# Redesigning a two-helix binder for a MarR family transcriptional regulator

The target is a MarR family transcriptional regulator.

Target sequence: MRNSTPFSGRYFRRRRPAPEPIKLPKKEDHPDALSKYTGSLVRRAQQRHVAVWLAEVSADITSVQYAALEILHKTPGVNQRQLGDELDVDRSTIADLVARMVRNGLIERSDDLVDKRSYVLFLTAAGKKQLATLRPRVEEVERILTARLTSKESLELRRLLAALLPREGD

Starting binder: MRLTRAERRERLERQLEQLARIMRVHTEYSGEALADFAARGMSPEELAEQRRQYDRTYDRFLRKYQELLREYEAL

Modelled complex:
């Protein structure tokens, strides 16, 4: 009940409701009703991830773009469709992502002569440099996000989160 | 619109050059990735499996190259 200003004209200046200086009886902490929902916690954890990413890694390179750099480092010449599958993004999203990364000089593409509705992708020299620069910062983000967890808890969390994702072939 | 024989020859030449470039770049970058993974502690067995994956990817490009080369030689 924070926001109430119950005023009528003349009394407005004289009868502001008193501040609530009265100490209320202490109550047992109320459970956060939204915290019983896995989806709510996932949303809040992702909001924290974005905030930590912006502070520690980059305002210019998103975590998804960074993931693309790592995938292209691990799998040179992966095609655009395969990159989209690895990133779990749809066809239009991967097309926009790749186009932006090409325009920014981080990756290069060539027509995929094996899958002619797609592109073969490689990092540029600039993309490799960006990956090398950002990687230790991304490792720090992981440390920050899991700092209140033991190593065992962190491993279990990743296992449980992966279990929430659709299995291939389902 | 159908391509002339000369136009088909030029198209195949561009495609063969593109695939050759892709295979050279793939080989170079795969080697760099293996060196990076080794420096970061990937086991010899994991490195061997990763190399086998790179060989399979290279072979897909090579098979397409050989297919197009046969078409080019038939013109």
């Amino acid at each position: 009940m924070r926001n109430s200003t119950p005023f009528s004209g003349r009394y407005f200046r004289r009868r502001r409701p008193a501040p609530e200086p009265i100490k209320l009886p202490k109550k047992e902490d109320h459970p956060d009703a939204l915290s019983k929902y896995t989806g709510s916690l996932v949303r809040r954890a992702q909001q924290r991830h974005v905030a930590v990413w912006l502070a520690e890694v980059s305002a210019d390179i998103t975590s998804v773009q960074y993931a693309a750099l790592e995938i292209l480092h691990k799998t040179p010449g992966v095609n655009q469709r395969q990159l989209g599958d690895e990133l779990d993004v749809d066809r239009s999203t991967i097309a926009d992502l790749v186009a932006r990364m090409v325009r920014n000089g981080l990756i290069e593409r060539s027509d995929d002569l094996v899958d002619k509705r797609s592109y073969v992708l490689f990092l540029t020299a600039a993309g490799k440099k960006q990956l090398a620069t950002l990687r230790p910062r991304v490792e720090e983000v992981e440390r920050i996000l899991t700092a209140r967890l033991t190593s065992k808890e962190s491993l279990e969390l990743r296992r449980l989160l992966a279990a929430l994702l659709p299995r291939e072939g389902d | 619109m159908r391509l002339t024989r000369a136009e088909r020859r030029e198209r195949l030449e561009r495609q063969l050059e593109q695939l050759a470039r892709i295979m050279r770049v793939h080989t170079e970058y795969s080697g760099e990735a293996l060196a990076d993974f080794a420096a970061r502690g990937m086991s010899p067995e994991e490195l061997a499996e990763q190399r086998r994956q790179y060989d399979r990817t290279y072979d897909r490009f090579l098979r397409k190259y050989q297919e197009l080369l046969r078409e080019y030689e038939a013109l």

Every structure described here is a computed model, and each verdict on binding was read from such models, not from an experiment.

## The first helix against the target's helices and strands

Changing aspartate 36 to isoleucine in the starting binder should make binding much weaker. Asp36 sits on the binder's first helix, where it hydrogen-bonded to the target's His73, packed on it and formed a salt bridge with the target's Arg135. The mutant had no reliably predicted placement, so its new contacts can't be read. Isoleucine has neither charge nor polar group, which probably left Arg135 without a partner. The starting design remained the best design so far.

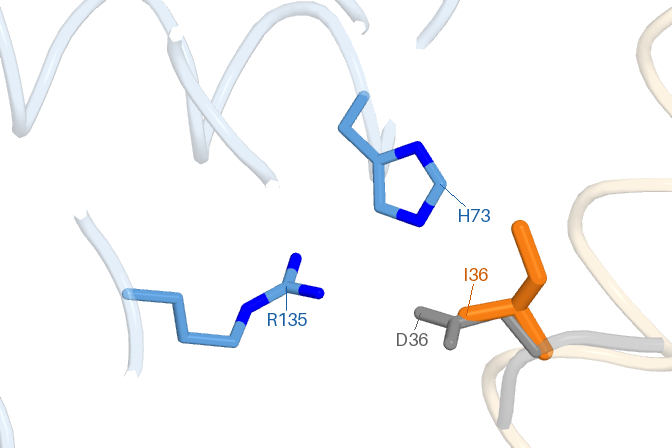
Aspartate 36 to isoleucine, with the old side chain in gray, the new one in orange and the target's His73 and Arg135 in blue; the mutant is laid onto the earlier pose. In every panel, a dashed line is a polar contact in that particular model; the text counts only contacts that most of the models share.

The next mutant combined glutamine 18 to asparagine, leucine 19 to valine and arginine 60 to glutamate. Its interface with the target is plausibly far less stable. Gln18 had hydrogen-bonded to the backbone of the target's Asp111 and packed on Leu113; Asn18 packed on Asp112 instead. Val19 lost Leu19's packing on Leu113, and Glu60 lost Arg60's faint touch on Val114. The unedited Gln15 also let go of Leu113, while Ile22 gained packing on Val120 and Ala33 on His73. The shared loss around Leu113 probably mattered, though the three changes can't be separated. None was kept.

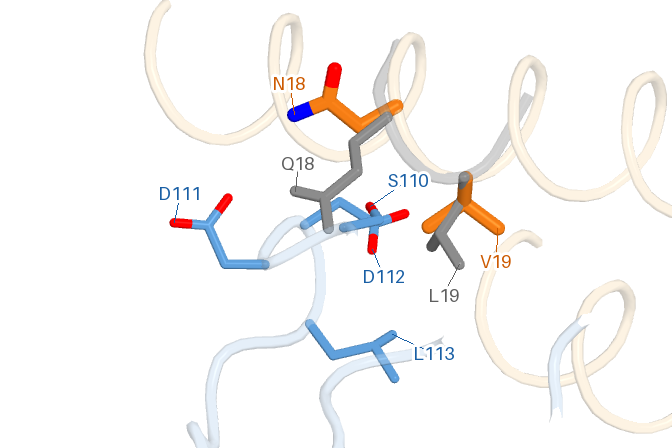
Glutamine 18 to asparagine and leucine 19 to valine, near the target's Ser110, Asp111, Asp112 and Leu113.

Another mutant changed isoleucine 22 to leucine, tyrosine 29 to aspartate and arginine 40 to tryptophan. Its predicted interface is likely far worse than that of the best design so far. Before the changes, Ile22 packed on the target's Phe122, Tyr29 on Pro76, Phe122 and Lys128, and Arg40 on Arg135 despite their like charges. The model settled on no trustworthy pose, so the replacements' contacts are unknown. A charged aspartate probably suits the nonpolar Pro76 and Phe122 poorly, but the blame can't be assigned to one change. The best design was unchanged.

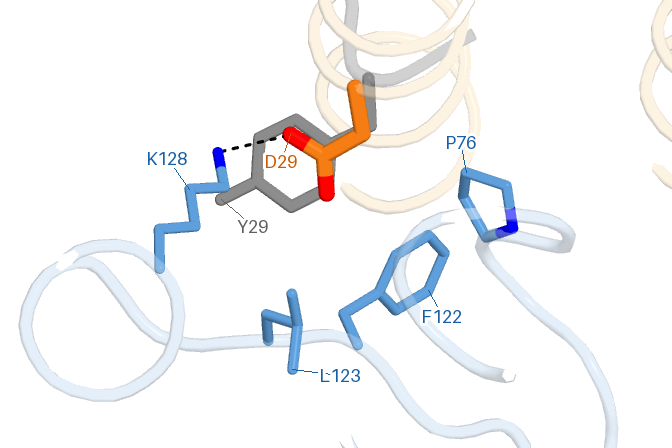
Tyrosine 29 to aspartate, beside the target's Pro76, Phe122, Leu123 and Lys128.

## The second helix and the charged edge of the first

Against the best design so far, phenylalanine 61 to isoleucine likely loses on binding by a wide margin. Phe61, on the second helix, packed on the target's Val120. With isoleucine there, the predicted placement was too uncertain to show what replaced that contact. Isoleucine is also nonpolar, so greasiness alone doesn't seem to be enough; the larger aromatic ring probably filled the space better. Phe61 stayed.

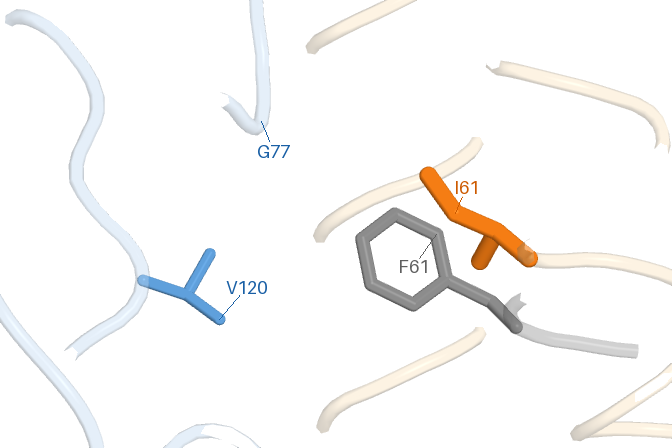
Phenylalanine 61 to isoleucine, with the target's Gly77 and Val120.

Adding tyrosine 54 to threonine, arginine 60 to lysine and lysine 64 to asparagine together should make binding much weaker. Tyr54 had hydrogen-bonded to the backbone of the target's Lys74 and packed on Lys74 and Pro76. Arg60 only grazed Val114, while Lys64 packed on Leu113 and Val114. No dependable pose emerged for the mutant. Threonine lacks tyrosine's aromatic ring, so lost packing at position 54 is a likely factor, but the trio hides each change's share. All three were dropped.

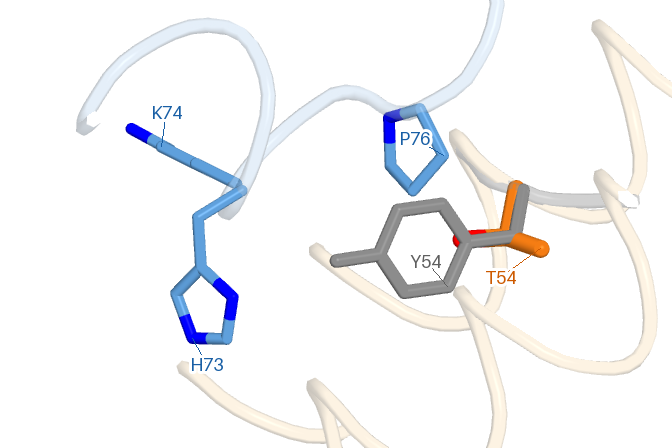
Tyrosine 54 to threonine, near the target's His73, Lys74 and Pro76, with the mutant laid onto the earlier pose.

The interface after glutamate 32 to glutamine, phenylalanine 37 to tryptophan and lysine 64 to arginine is plausibly far less stable. Glu32 had formed a salt bridge with the target's Lys128, Phe37 had packed on His73 and Lys74, and Lys64 on Leu113 and Val114. The mutant's pose was too uncertain to compare contacts. Glutamine is neutral, so it can't replace the salt bridge, a probable cost; the other two changes may have contributed. The best design so far still stood.

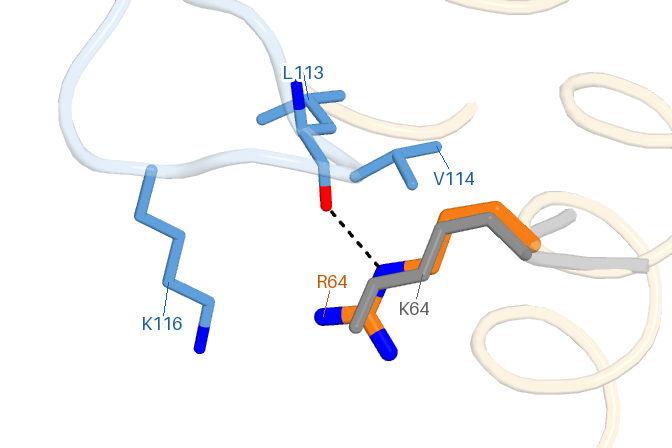
Lysine 64 to arginine, near the target's Leu113, Val114 and Lys116.

## The first helix beside Phe122 and Lys128

The predicted interface for histidine 26 to arginine is likely far worse than that of the best design so far. His26 packed on the target's Phe122 from the first helix. This was the mutant's only change, yet it left no confidently modelled arrangement to inspect. Arginine brings a full positive charge and a longer chain, probably a poor exchange for a ring resting on another ring. Histidine was retained.

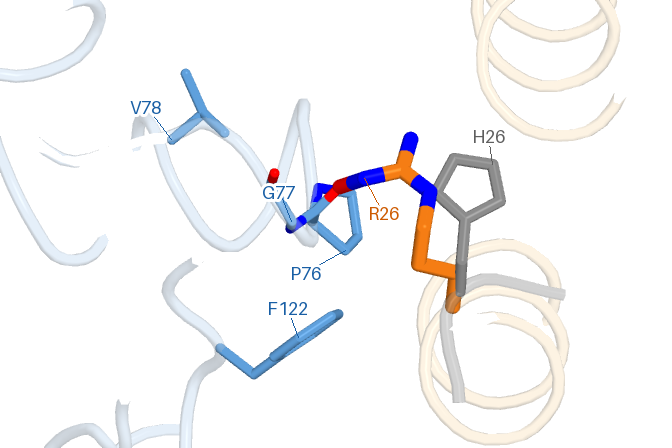
Histidine 26 to arginine, near the target's Pro76, Gly77, Val78 and Phe122.

Against the best design so far, glutamate 32 to lysine likely loses heavily on binding. Glu32 had held a salt bridge with the target's Lys128. The change replaced a negative charge with a positive one, so attraction probably became repulsion. The model gave no firm pose in which to check this directly. Glu32 stayed in the best design.

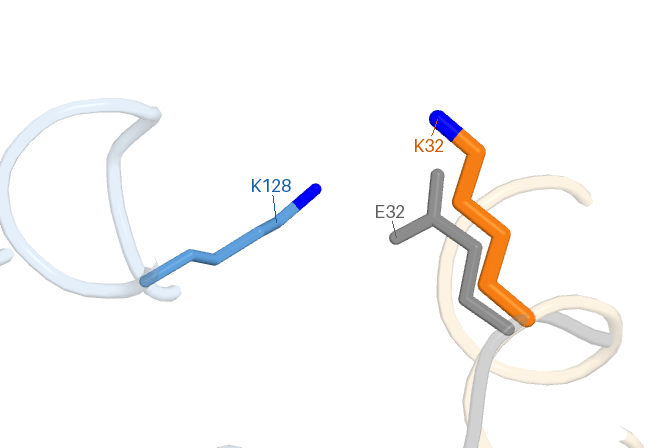
Glutamate 32 to lysine, facing the target's Lys128.

## The strand face, Val114 and His73

Adding valine 25 to isoleucine, alanine 33 to serine and arginine 60 to lysine should make binding tighter. Ile25 still packed on the target's Phe122, as Val25 had. Ser33 formed a hydrogen bond to the backbone of His73, which Ala33 had barely met, and Lys60 packed on Val114, which Arg60 had only grazed. The unedited Arg21 gained a salt bridge with Glu108, while Tyr29 shifted its packing from Phe122 to Leu123. Serine's polar group probably helped, although the changes weren't tested apart. All three were carried forward.

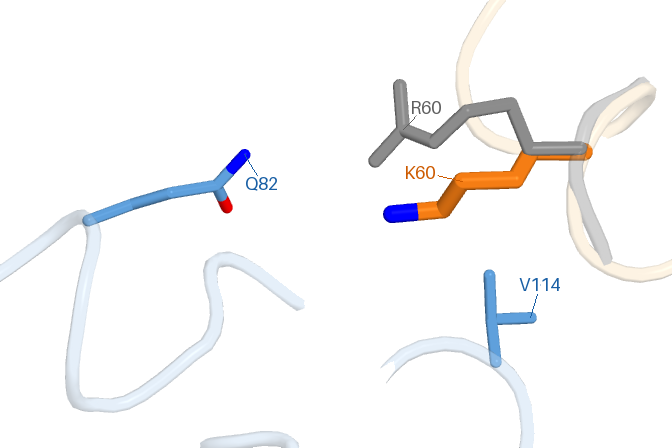
Arginine 60 to lysine, near the target's Gln82 and Val114.

The interface after glutamine 18 to threonine and isoleucine 22 to glutamine is plausibly more stable. Thr18 kept the packing on the target's Leu113 but lost Gln18's hydrogen bond to the backbone of Asp111. Gln22 now made that bond, added another to Ser110, and packed on Val120 and Phe122, where Ile22 had packed on Phe122 alone. Tyr29 returned from Leu123 to Phe122, and Ser33 gained a hydrogen bond to His73 itself and packed on it. A polar side chain at position 22 probably suits this mixed surface. Both changes joined the best design so far.

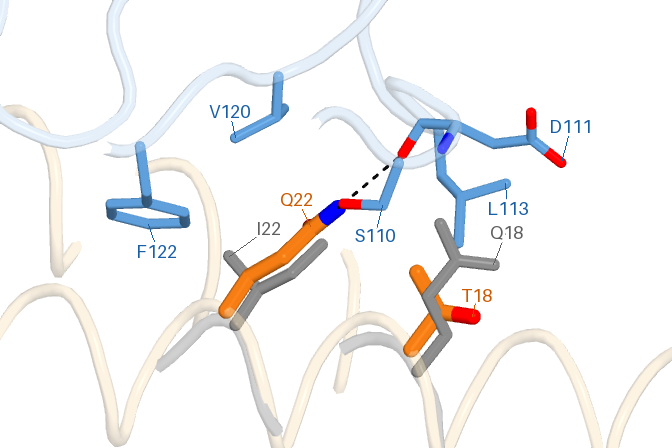
Glutamine 18 to threonine and isoleucine 22 to glutamine, with the target's Ser110, Asp111, Leu113, Val120 and Phe122.

The predicted interface for aspartate 36 to leucine is likely far worse than that of the best design so far. Asp36 still hydrogen-bonded to and packed on the target's His73, and paired with Arg135. The mutant's pose couldn't be trusted, so its contacts remain unknown. Like isoleucine earlier, leucine has no charge to offer Arg135, the likeliest reason for the result. Aspartate was kept.

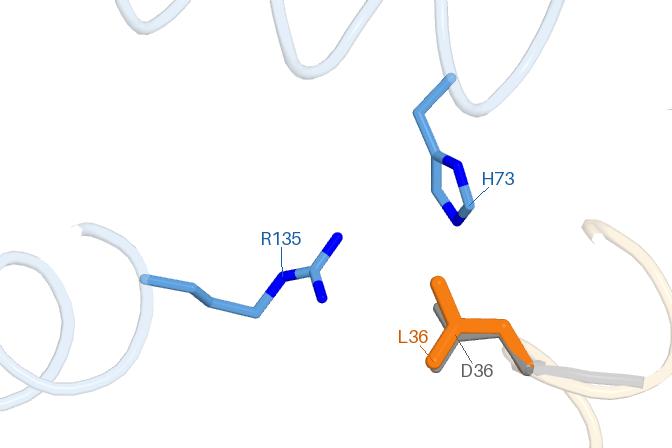
Aspartate 36 to leucine, beside the target's His73 and Arg135, with the mutant laid onto the earlier pose.

Against the best design so far, tyrosine 29 to glutamine likely wins on binding. Tyr29 had packed on the target's Pro76, Phe122 and Lys128. Gln29 kept the first two, gave up Lys128, and hydrogen-bonded to the backbone of Leu123. That added polar contact probably outweighed the lost packing. Glutamine 29 was carried forward.

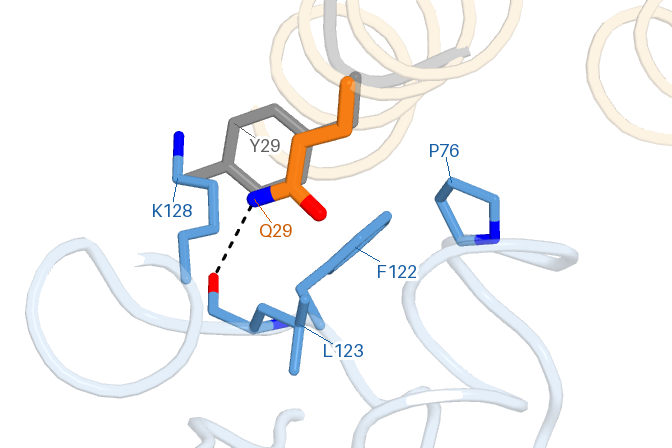
Tyrosine 29 to glutamine, with the target's Pro76, Phe122, Leu123 and Lys128.

## Both helices along the strands and loops

Adding serine 30 to lysine and lysine 60 to proline should make binding weaker. Position 30 merely brushed the target's Pro76 before and after, and position 60 packed on Val114 in both designs. The contacts therefore don't explain the result. Proline tends to disrupt helices, and position 60 lies within one, so strain there is possible. Neither change was kept.

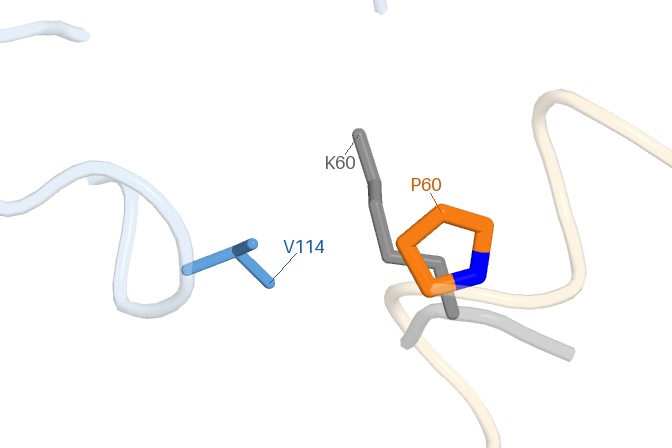
Lysine 60 to proline, beside the target's Val114.

The interface after glutamine 22 to isoleucine and glutamine 29 to asparagine is plausibly less stable. Ile22 packed on the target's Ser110, Val120 and Phe122 but lost Gln22's hydrogen bonds to Ser110 and the Asp111 backbone. Asn29 kept its contacts with Pro76 and the Leu123 backbone, and swapped packing on Phe122 for a hydrogen bond to Lys128. Arg21 gained a hydrogen bond to Ser110. Isoleucine's inability to hydrogen-bond through its side chain probably hurt, though asparagine may share the cost. Both glutamines remained.

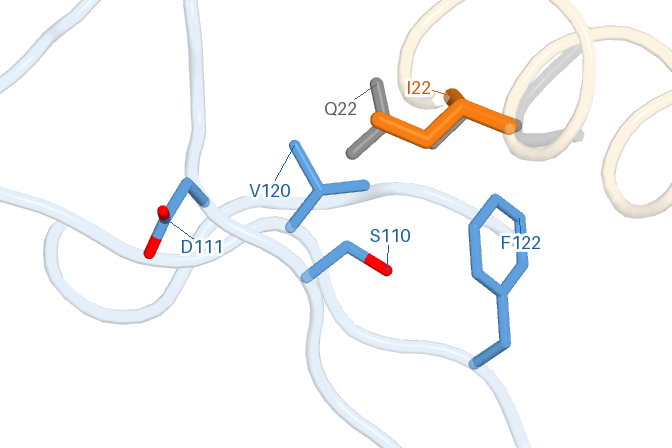
Glutamine 22 to isoleucine, with the target's Ser110, Asp111, Val120 and Phe122.

For glutamine 50 to tryptophan, tyrosine 54 to phenylalanine and lysine 64 to valine, the predicted interface is likely worse than that of the best design so far. Trp50 only skimmed the target's Lys74, on which Gln50 had packed. Phe54 held no steady contact, losing Tyr54's packing on Lys74 and Pro76 and its hydrogen bond to the Lys74 backbone. Val64 kept Val114 but lost Leu113. Elsewhere, His26 exchanged packing on Pro76 for a hydrogen bond to its backbone, Gln53 packed on Thr75, and Ser33 lost its bond to the His73 side chain. Phenylalanine lacks tyrosine's hydroxyl, a probable part of the loss. The trio was set aside.

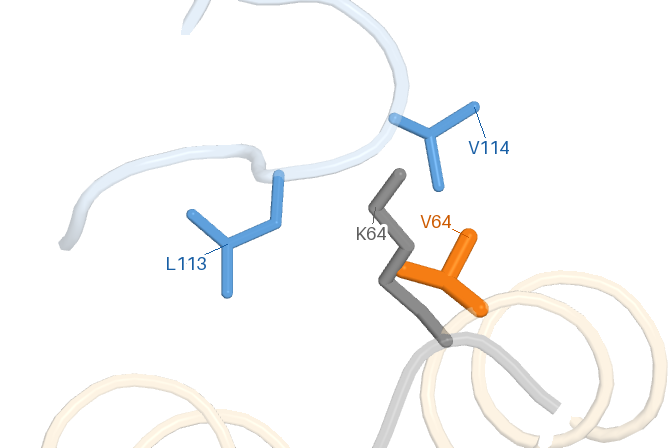
Lysine 64 to valine, near the target's Leu113 and Val114.

Against the best design so far, threonine 18 to glutamate, glutamine 22 to valine and lysine 60 to arginine likely lose on binding. Glu18 left the target's Leu113 to pack on and hydrogen-bond to Ser110. Val22 still packed on Val120 and Phe122 but lost both hydrogen bonds, and Arg60 barely reached Val114. Arg21 gained a bond to Ser110, while Lys64 came near the like-charged Lys116. Valine's nonpolar side chain was probably one weakness among several. The best design stayed put.

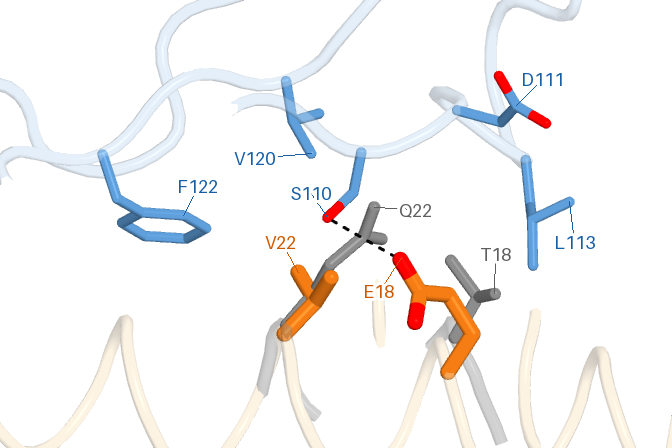
Threonine 18 to glutamate and glutamine 22 to valine, with the target's Ser110, Asp111, Leu113, Val120 and Phe122.

Adding glutamine 22 to tyrosine, isoleucine 25 to threonine and glutamine 29 to histidine should make binding much weaker. The model placed this binder differently on the target. Tyr22 packed on Arg48, Ala51 and Val52, Thr25 just touched Arg48, and His29 hydrogen-bonded to Arg48 and Arg148 while packing on the latter. The former contacts of these positions with Ser110, Asp111, Pro76, Val120, Phe122 and Leu123 were gone. Losing that polar and nonpolar mixture probably unsettled the original pose, but no single change can be blamed. None was adopted.

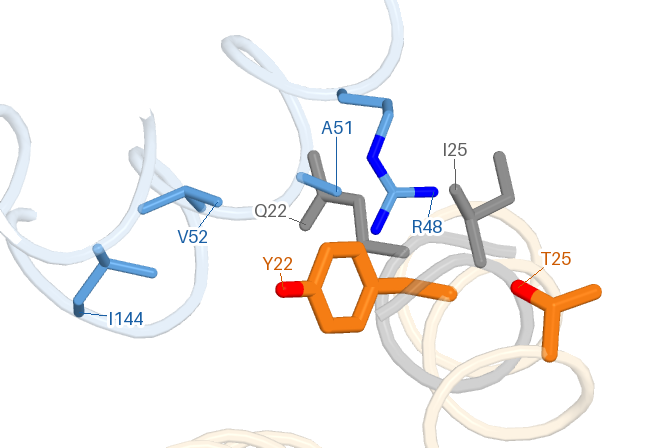
Glutamine 22 to tyrosine and isoleucine 25 to threonine, near the target's Arg48, Ala51, Val52 and Ile144, with the old binder laid onto the new pose.

The overall best was therefore the mutant that gained glutamine 29, which also carries threonine 18, glutamine 22, isoleucine 25, serine 33 and lysine 60. Its binding is predicted to be far better than the starting design's.

Final binder: MRLTRAERRERLERQLETLARQMRIHTEQSGESLADFAARGMSPEELAEQRRQYDRTYDKFLRKYQELLREYEAL

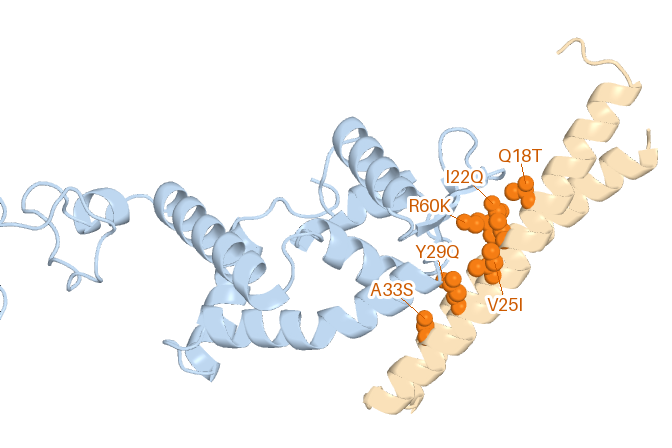
The whole final complex, with the target in pale blue, the binder in pale orange and the side chains that differ from the start as orange spheres.

## What this target wants from a binder

The predictions favor a first helix that matches charge with charge. Aspartate at 36 serves the target's His73 and Arg135, and both nonpolar replacements, each tested alone, fared far worse. Glutamate at 32 suits Lys128; lysine alone was strongly disfavored, and neutral glutamine also fared badly, though in company.

Along the strands, they favor side chains that combine packing with hydrogen bonding. Glutamine at 22 reaches Ser110, the Asp111 backbone, Val120 and Phe122, while isoleucine, valine and tyrosine there all appeared in weaker combinations. Glutamine at 29 has the clearest support, having been tested alone. Serine at 33 looks useful beside His73, and threonine at 18 beside Leu113, but both arrived with other changes.

Rings matter too. Phenylalanine at 61 is favored over isoleucine against Val120, and histidine at 26 over arginine near Phe122. Tyrosine at 54 appears valuable for both its ring and its hydroxyl, though its replacements were never tested alone. Lysine at 60 and 64 fits the Leu113 and Val114 loop, with similar doubt.

The predictions advise against removing charges that face His73, Arg135 or Lys128, putting positive charge against Lys128, or trading away polar groups near Ser110 and Asp111 for purely nonpolar ones.